Side-chain changes in a minibinder against a bacterial RNA polymerase sigma factor

The target is a bacterial RNA polymerase sigma factor: MSKGHEKEKGNLNPDNTRQYDADSFNRLVLENQEKIYSLFRRMVASHDEADDLTQETFIKVYKNLSKFRRESAPFTWIYRIAVNTGINYLRRQKARQYIGLDSANLKSGDDVNHNSELTNRLLQKALKKISPKQQMVIILRSYQGLPFKEVANIMESTENAAKVNFSHALKSLKRVLENMGASYESM

The starting design is a 90-residue minibinder: MSEESLEEKIAREKAESAGIEANKTLLRAFDEFIDDQTEETLEKLKAAVDSAQELFDSNSEYFGDGGSFSSFILDFLKSLIGILEIFVSK

A model of the two together, with the target as the first chain:
């Protein structure tokens, strides 16, 4: 029983993997950590949650570093991991929210500066009420400023689907606004 | 003294009616942007927000500070435009 060594896969040209992997991973973290953290800060209520998701993301990047080196678009690949991690987290949070265990403390203060922070919190509240996928499309397009082609690559869809999803996310956001406003008027 | 009688009541009702129409204009401009995200539809939404802001500033006596439906929609759209301007500019 012997096996021949087959060269069916194209060889990527791996360098000194142990040292290069550590140095290249550290550089990937330094170059992308702020962007990934900022993404999660728009999705979750606390710094601790955003830190945990950022750490989880880069742990996954590290575990798949060899696969990552074969990708020609490392930014897109890291963002895919982050997006999937964040969407899964938000789905679990929405399930827990239905049983009333998790509540965010949204108090901002109580003076005139408070109004601009309150307005920002209202938008964040509304974003959390639409589906995690819709929330992510808005964050990638509007907070991260990514073109629809890049959003599509990250979310593994077509450019047209990303545009349609963004329009649907805005419509959902409008419905949430109207419901929050109707509740506001009845007070 | 009840000077809030006729003249003030008319002014209040006129301001309230204008607020209702401003909200309709805001939500319609938002719908137009949702349907076709261009610089033109965003500028129409921004113009509607600016007009509503001026209306509320000029009639602050009747609309109060926060808590009304009109003020709520205005504040939300101002925040949303802030993130949408990044989208349209690039």
């Amino acid at each position: 029983m012997s096996k021949g060594h087959e060269k069916e896969k194209g060889n990527l040209n791996p360098d000194n993997t142990r040292q290069y992997d550590a140095d290249s991973f550290n550089r990937l973290v330094l170059e992308n950590q702020e962007k990934i953290y900022s993404l999660f800060r728009r999705m979750v209520a606390s710094h601790d949650e955003a830190d945990d998701l950022t750490q989880e993301t880069f742990i996954k990047v590290y575990k798949n570093l060899s696969k990552f080196r074969r990708e020609s678009a490392p930014f897109t690949w890291i963002y895919r991991i982050a997006v999937n991690t964040g969407i899964n987290y938000l789905r679990r949070q929405k399930a827990r929210q239905y049983i009333g265990l998790d509540s965010a403390n949204l108090k901002s203060g109580d003076d005139v500066n408070h109004n601009s922070e309150l307005t920002n919190r209202l938008l964040q509240k509304a974003l959390k009420k639409i589906s995690p996928k819709q929330q992510m499309v808005i964050i990638l397009r509007s907070y991260q400023g990514l073109p629809f082609k890049e959003v599509a690559n990250i979310m593994e869809s077509t450019e047209n689907a990303a545009k349609v999803n963004f329009s649907h996310a805005l419509k959902s956001l409008k419905r949430v606004l109207e419901n929050m406003g109707a509740s506001y008027e009845s007070m | 003294m009840s000077e809030e009688s006729l003249e003030e009541k008319i002014a209040r009702e006129k301001a309230e009616s204008a607020g209702i129409e401003a909200n309709k204009t805001l939500l319609r401009a938002f719908d137009e942007f949702i349907d076709d995200q261009t610089e033109e539809t965003l500028e129409k939404l921004k113009a509607a927000v600016d007009s509503a802001q001026e209306l509320f500033d000029s009639n602050s006596e009747y609309f109060g500070d926060g808590g009304s439906f009109s003020s709520f929609i205005l504040d939300f759209l101002k925040s949303l435009i802030g993130i949408l301007e990044i989208f349209v500019s690039k």

All structures and binding outcomes here are computed predictions, not experimental measurements.

With F69→P/F72→Q, both in its third helix, the binder is predicted to grip the target better. F69 lies against the target's G181 and E185, with a backbone hydrogen bond to E185, whereas proline rests on the target's Y184. F72 spreads over the target's L122, L177, M180, G181 and Y184, whereas the polar glutamine only grazes L122. Contact is mostly lost, so the contacts do not explain the gain. Both substitutions are carried forward.

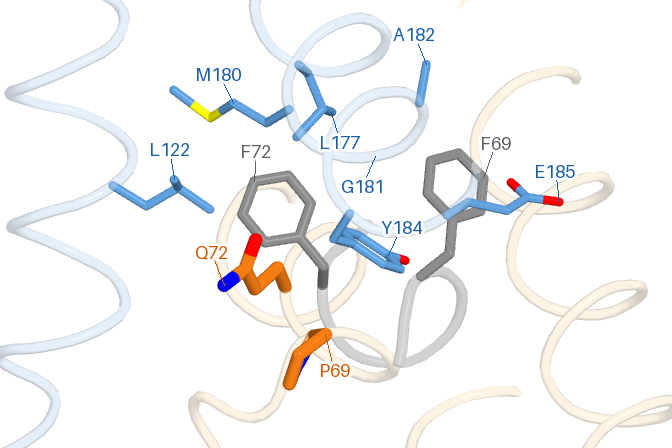
F69→P and F72→Q near the target's L122, M180 and Y184, with old side chains in gray, new ones in orange and target residues in blue. Throughout, dashed lines are the polar contacts of just the one model drawn; the text follows the consensus of the predictions, so the two can differ.

Against the target, I34→Q/P69→Y makes for a far worse predicted binder than the best design so far, and is discarded. I34, in the binder's first helix, sits against the target's L170, K171 and K174. The variant has no reliable bound structure. A polar amide may suit this patch of leucine and lysine hydrocarbon poorly, though the bulky tyrosine replacing proline beside the target's Y184 could also be responsible.

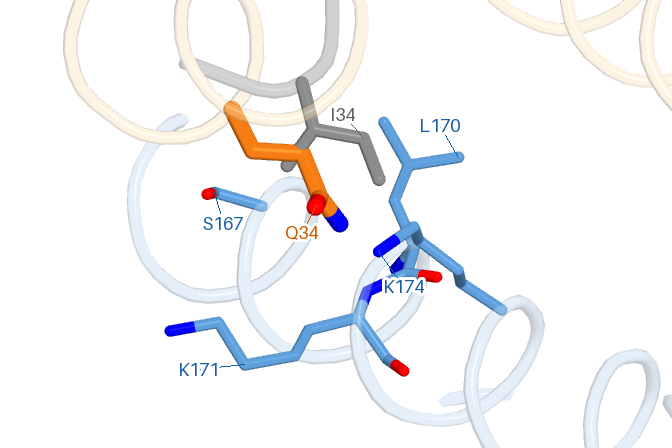
I34→Q beside the target's L170, K171 and K174.

After S79→N/I86→V/F87→K in the third helix, the binder is expected to show a loss in affinity. Position 79 moves from the target's L123 to T119, and the shorter valine gives up isoleucine's faint contact around the target's Y143. Lysine engages the target's R141 and S142 more closely than phenylalanine does, adding hydrogen bonds that involve the backbone. These apparently fail to offset the costs, and the set is dropped.

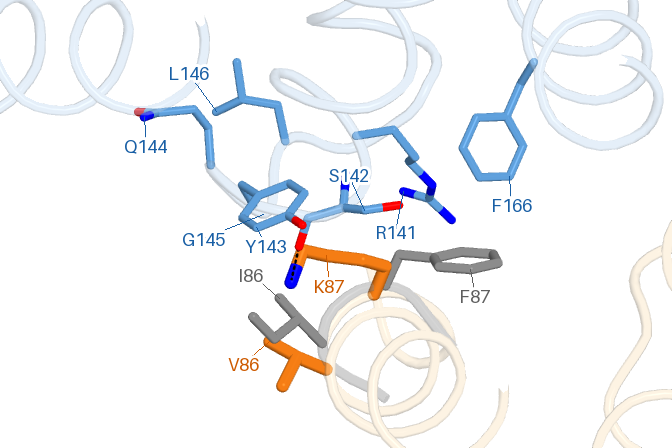
I86→V and F87→K near the target's R141, S142, Y143 and G145.

The computed outcome for D31→E/I86→K, compared with the best design so far, is a large loss. D31, in the binder's first helix, forms a salt bridge with the target's K174. Glutamate keeps the charge but reaches farther, while lysine puts a charge at a lightly engaged hydrophobic position. The variant cannot be placed dependably, so the cause is unresolved, and neither change is kept.

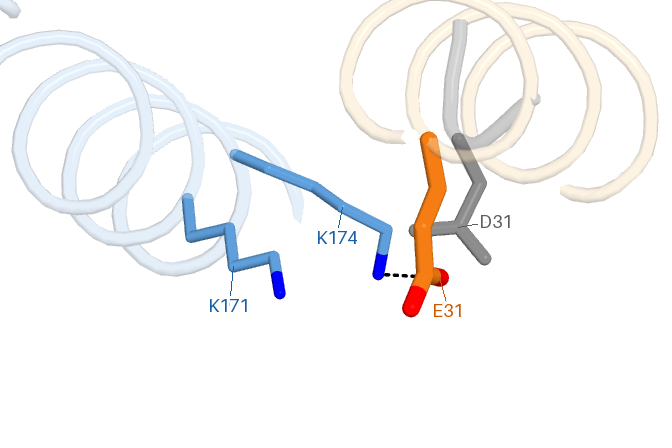
D31→E beside the target's K171 and K174.

With D31→E/S79→H in place, modelled binding is far weaker than for the best design so far. The longer acid now accompanies a bulky ring where the binder's serine meets the target's L123. Crowding there is plausible, but no trustworthy complex emerges to show it. The pair is set aside.

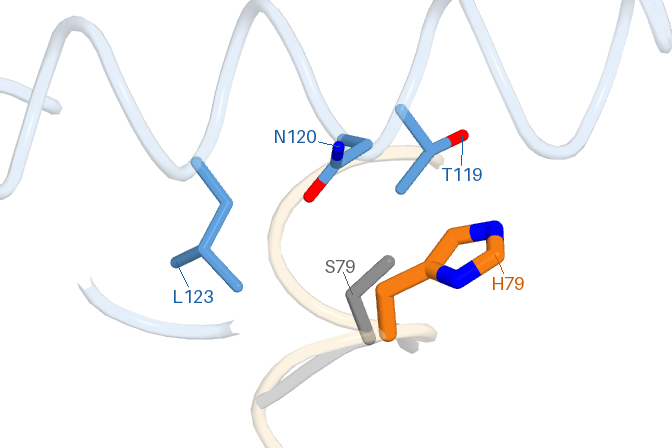
S79→H near the target's T119, N120 and L123.

With L27→Y in the first helix, the binder is predicted to grip the target less well. Leucine only brushes the target's K174, while tyrosine lies against both K174 and E178, and the binder's S79 gains a hydrogen bond to the target's N120. The added contacts do not account for the loss. Leucine stays.

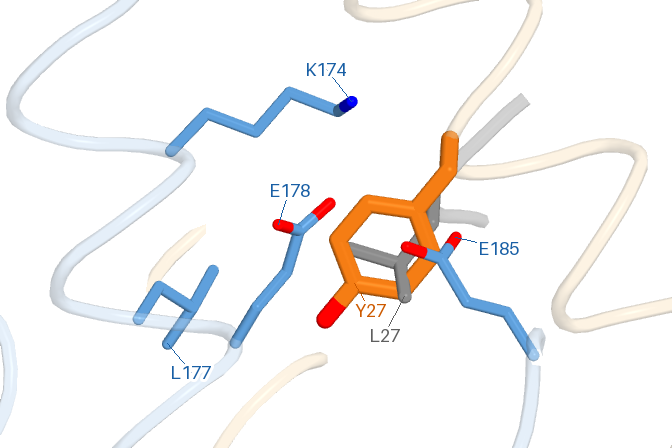
L27→Y near the target's K174, L177 and E178.

F76→L makes for a far worse binder in the prediction. From the third helix, phenylalanine covers a hydrophobic patch formed by the target's L122, L123 and L177, and with leucine the binder finds no convincing placement. Leucine is also nonpolar, so the likely problem is how its shape fits in this design. F76 is retained at this step.

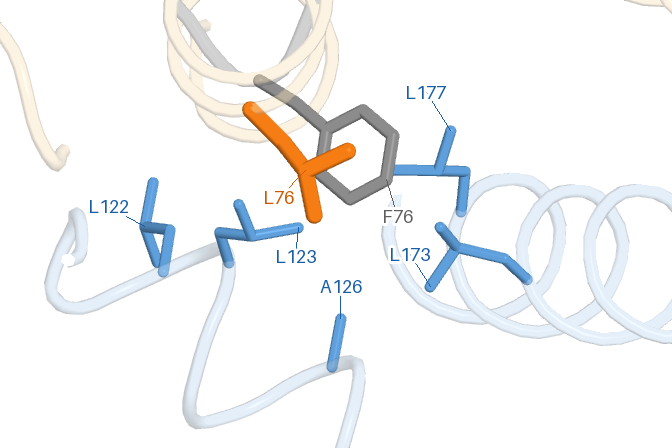
F76→L among the target's L122, L123 and L177.

After I34→E/S79→L, the binder shows a large loss in predicted affinity. A charge replaces the hydrocarbon against the target's L170, and a larger side chain replaces the serine against its L123. The target's nearby K171 and K174 might seem to invite an acid, yet the bound arrangement becomes uncertain. Either change could be at fault, and both are dropped.

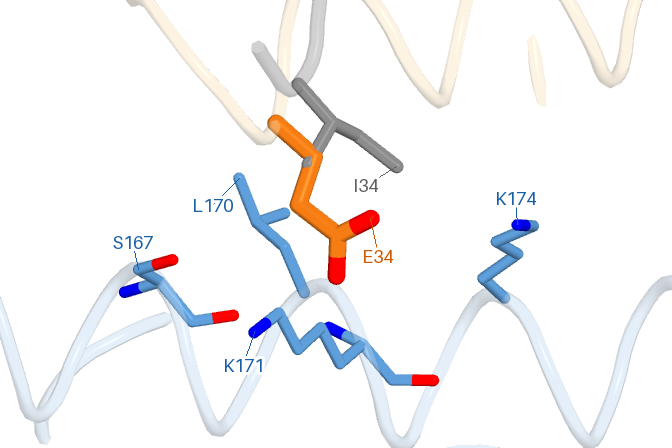
I34→E beside the target's L170, K171 and K174.

The modelled binding outcome for Q37→N, in the loop after the binder's first helix, is a loss. Glutamine touches the target's F166 and hydrogen-bonds to its S167. Asparagine keeps the first contact but loses the bond, probably because its amide is held one methylene short. Glutamine stays.

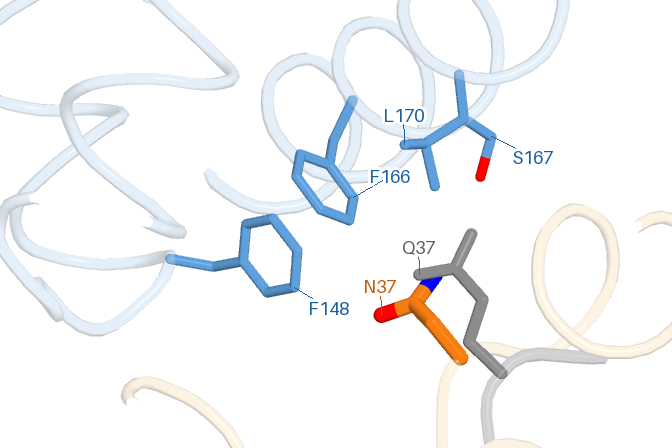
Q37→N near the target's F166 and S167.

With L27→R/D31→E/I86→F in place, predicted binding is far weaker than for the best design so far. Arginine brings a positive charge near the target's K174, the acid paired with that lysine lengthens, and a ring appears late in the third helix. Charge repulsion may contribute, but the new contacts cannot be read reliably. None of the changes is kept.

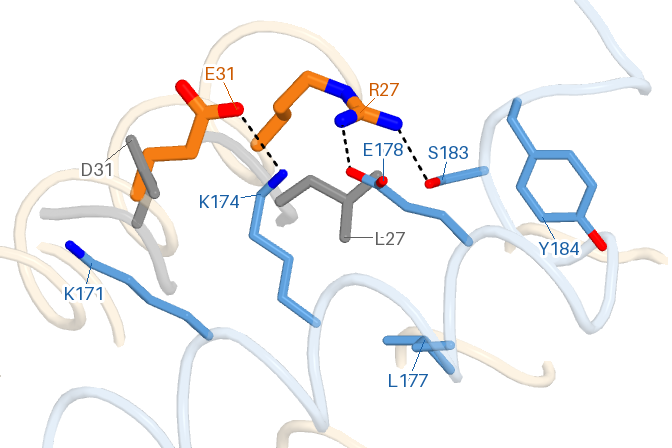
L27→R and D31→E near the target's K171, K174 and E178.

With I73→F/L84→Y, the binder is expected to grip the target far less well. Both positions are in the third helix, with I73 against the target's L177 and L84 skimming its S142 and F166. The aromatic replacements may crowd the interface or the binder's own core, although the variant gives no dependable complex in which to check. It is discarded.

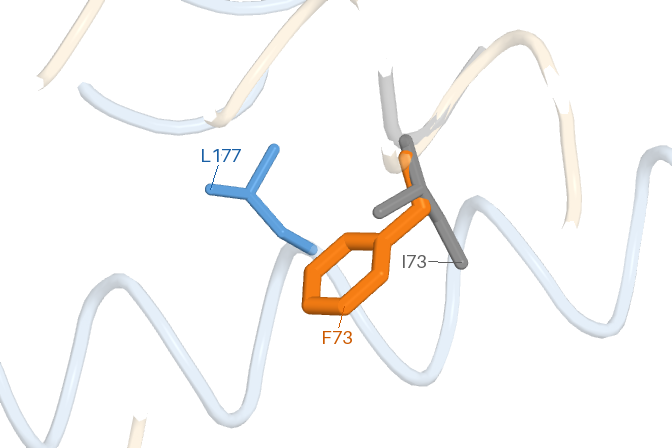
I73→F beside the target's L177.

Against the target, D35→W/I73→K/F87→D makes for a worse predicted binder. Tryptophan loses the first-helix aspartate's light contact with the target's K171. Lysine still reaches the target's L177, and the new aspartate at 87 gains a salt bridge to the target's R141 and a hydrogen bond to S142. The cost of holding charges near nonpolar surface may outweigh those bonds, but the effects cannot be separated. The set is dropped.

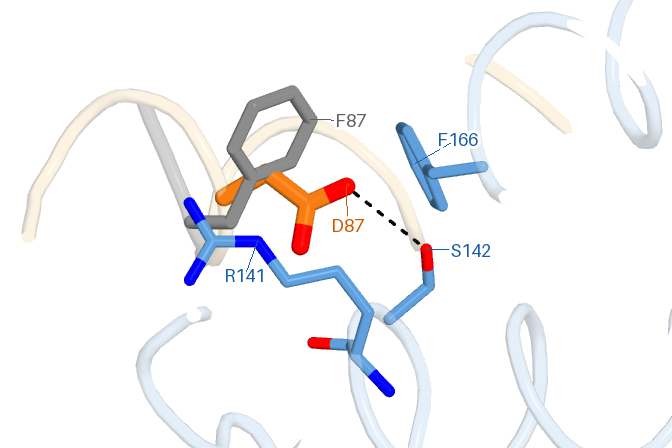
F87→D near the target's R141, S142 and F166.

After F33→W in the first helix, the binder shows a large gain in computed affinity over the best design so far. Both rings rest on the target's L170, but with tryptophan the binder shifts. Its I20 reaches the target's E185, its K24 forms a salt bridge with that glutamate, and its L27 meets the target's L177. Some contacts lapse, including binder Q37 with target F166 and binder F76 with target L123. The larger ring seems to act by reseating the binder so that more of the first helix engages. W33 is carried forward.

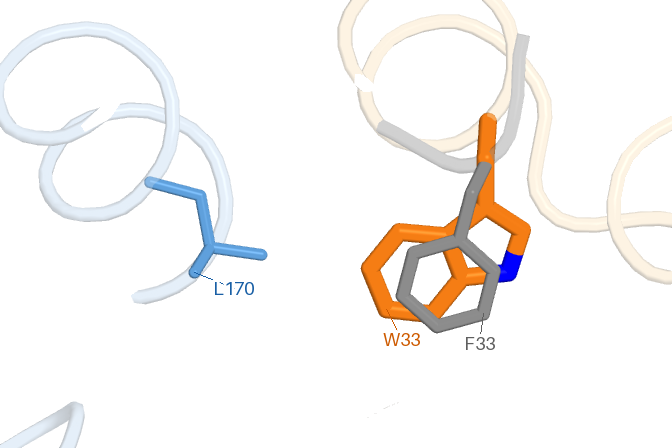
F33→W beside the target's L170.

The predicted outcome for F63→G/D75→I/I83→L, compared with this new best design, is a large loss. In the shifted arrangement, the binder's D75 grazes the target's L118, and its I83 lies against the target's L122, L123 and L177. F63, in the second helix, has no steady contact with the target, but glycine there could loosen the binder's fold. The variant has no well-defined bound position to clarify the cause, and is discarded.

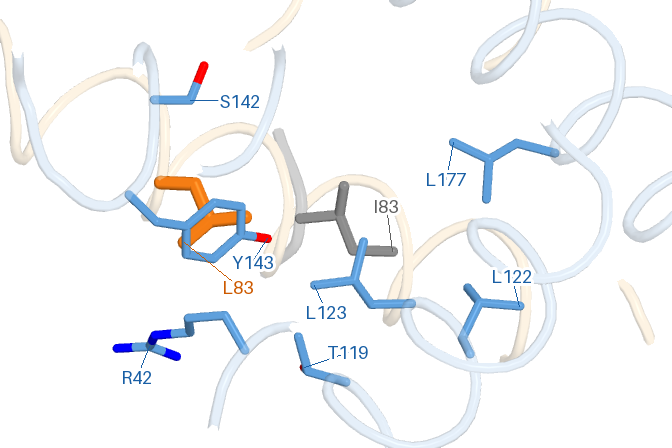
I83→L, with the variant laid onto the earlier design's pose, near the target's L122, L123 and L177.

With S79→L alone in place, modelled binding is far weaker than for the best design so far. Serine hydrogen-bonds to the backbone of the target's L118 and touches L122. Leucine has no hydroxyl for that bond and meets the target's L123 instead. Distant salt bridges also vanish, from binder K24 to target E185 and from binder D31 to target K171, suggesting that bulk here disturbs the wider fit. Serine stays.

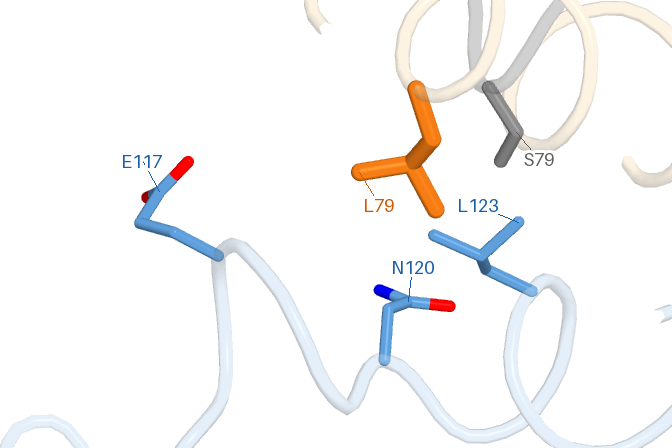
S79→L, with the old binder laid onto the new pose, near the target's E117, N120 and L123.

With S79→G, the binder is predicted to grip the target about the same. Glycine only skims the target's L118, T119 and L122, while the binder's K78 gains contact with L118. Since removing the hydroxyl makes little difference, small size probably matters more here than the hydrogen bond. The substitution is not adopted.

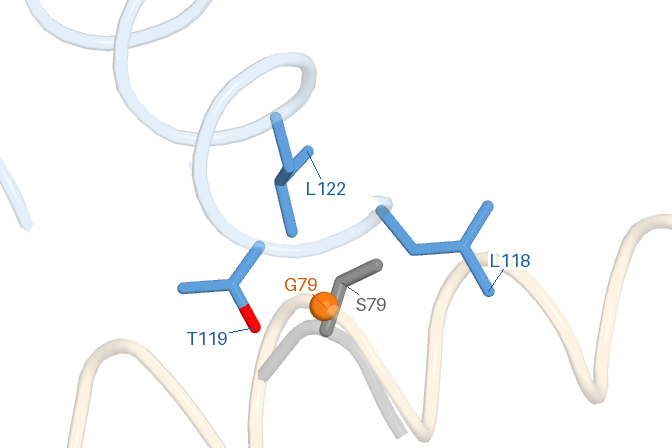
S79→G near the target's L118, T119 and L122.

D31→E/G82→E makes for a far worse binder in the prediction, and is dropped. The binder's D31 now pairs with the target's K171, and its G82, in the third helix, lies close to the target's T119, where a glutamate may lack room. Like every variant carrying D31→E, this one cannot be placed reliably, though that substitution is never tested alone.

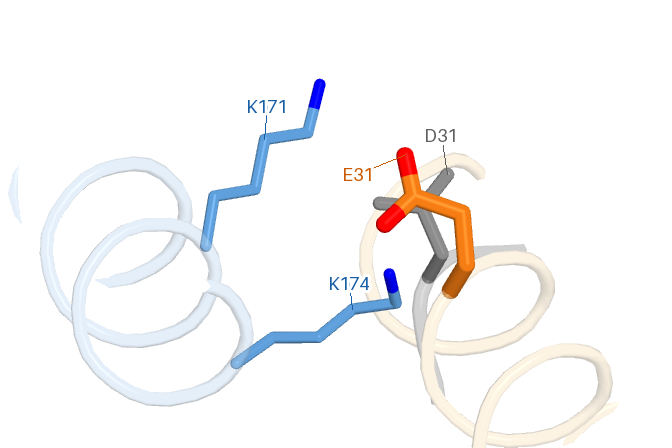
D31→E next to the target's K171 and K174.

After S70→L/F76→I/I83→L, all in the third helix, the binder shows a gain in predicted affinity over the best design so far. It shifts again, and leucine at 70 reaches the target's Y184, where serine has no steady contact. Isoleucine at 76 keeps the target's L122 and M180 and trades G181 and Y184 for L123 and L177. Position 83 leaves those leucines for the target's S142 and Y143. The binder's Q37 regains the target's F166 and S167, while its K24 loses the salt bridge. Better-distributed hydrophobic contact may explain the gain, but no single substitution can be credited. All three are kept.

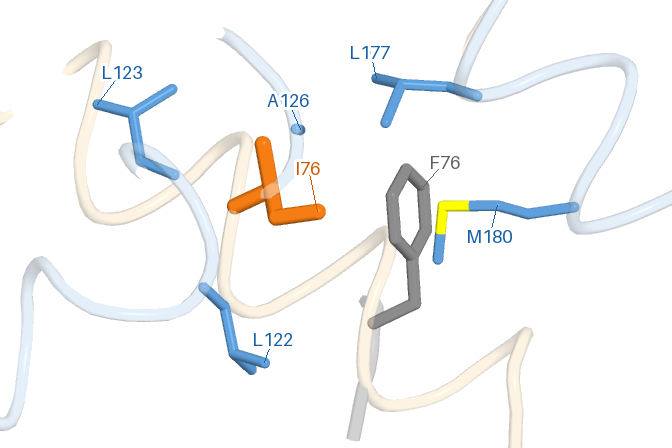
F76→I, with the old binder laid onto the new pose, among the target's L122, L123, L177 and M180.

The best design overall carries F33→W/F69→P/S70→L/F72→Q/F76→I/I83→L and is predicted to bind far better than the starting design: MSEESLEEKIAREKAESAGIEANKTLLRAFDEWIDDQTEETLEKLKAAVDSAQELFDSNSEYFGDGGSPLSQILDILKSLIGLLEIFVSK

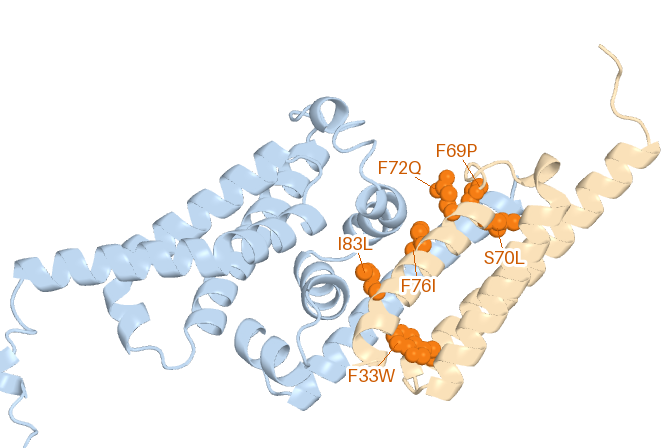
The final complex, with the target in pale blue, the binder in pale orange and the side chains that differ from the start as orange spheres.

The predictions favor a largely hydrophobic face built from the binder's first and third helices. On the first, tryptophan at 33 and isoleucine at 34 cover the target's L170, leucine at 27 meets its L177, and aspartate at 31 pairs with its K171 and K174. In the following loop, glutamine at 37 has the reach to bond with the target's S167. On the third helix, the favored combination sets isoleucines at 73 and 76 on the target's hydrophobic patch around L177 and M180, proline at 69 and leucine at 70 on its Y184, and leucine at 83 on its S142 and Y143, with a small residue at 79.

The predictions argue most directly against leucine at binder position 79, tyrosine at 27, asparagine at 37 and, in the earlier arrangement, leucine at 76. Glutamate at 31, polar residues at 34, a ring or charge at 73 and charges at 87 are also suspect, though they appear only alongside other changes. Added contacts alone do not ensure stronger predicted binding, which seems to depend more on how the two helices sit together on the target.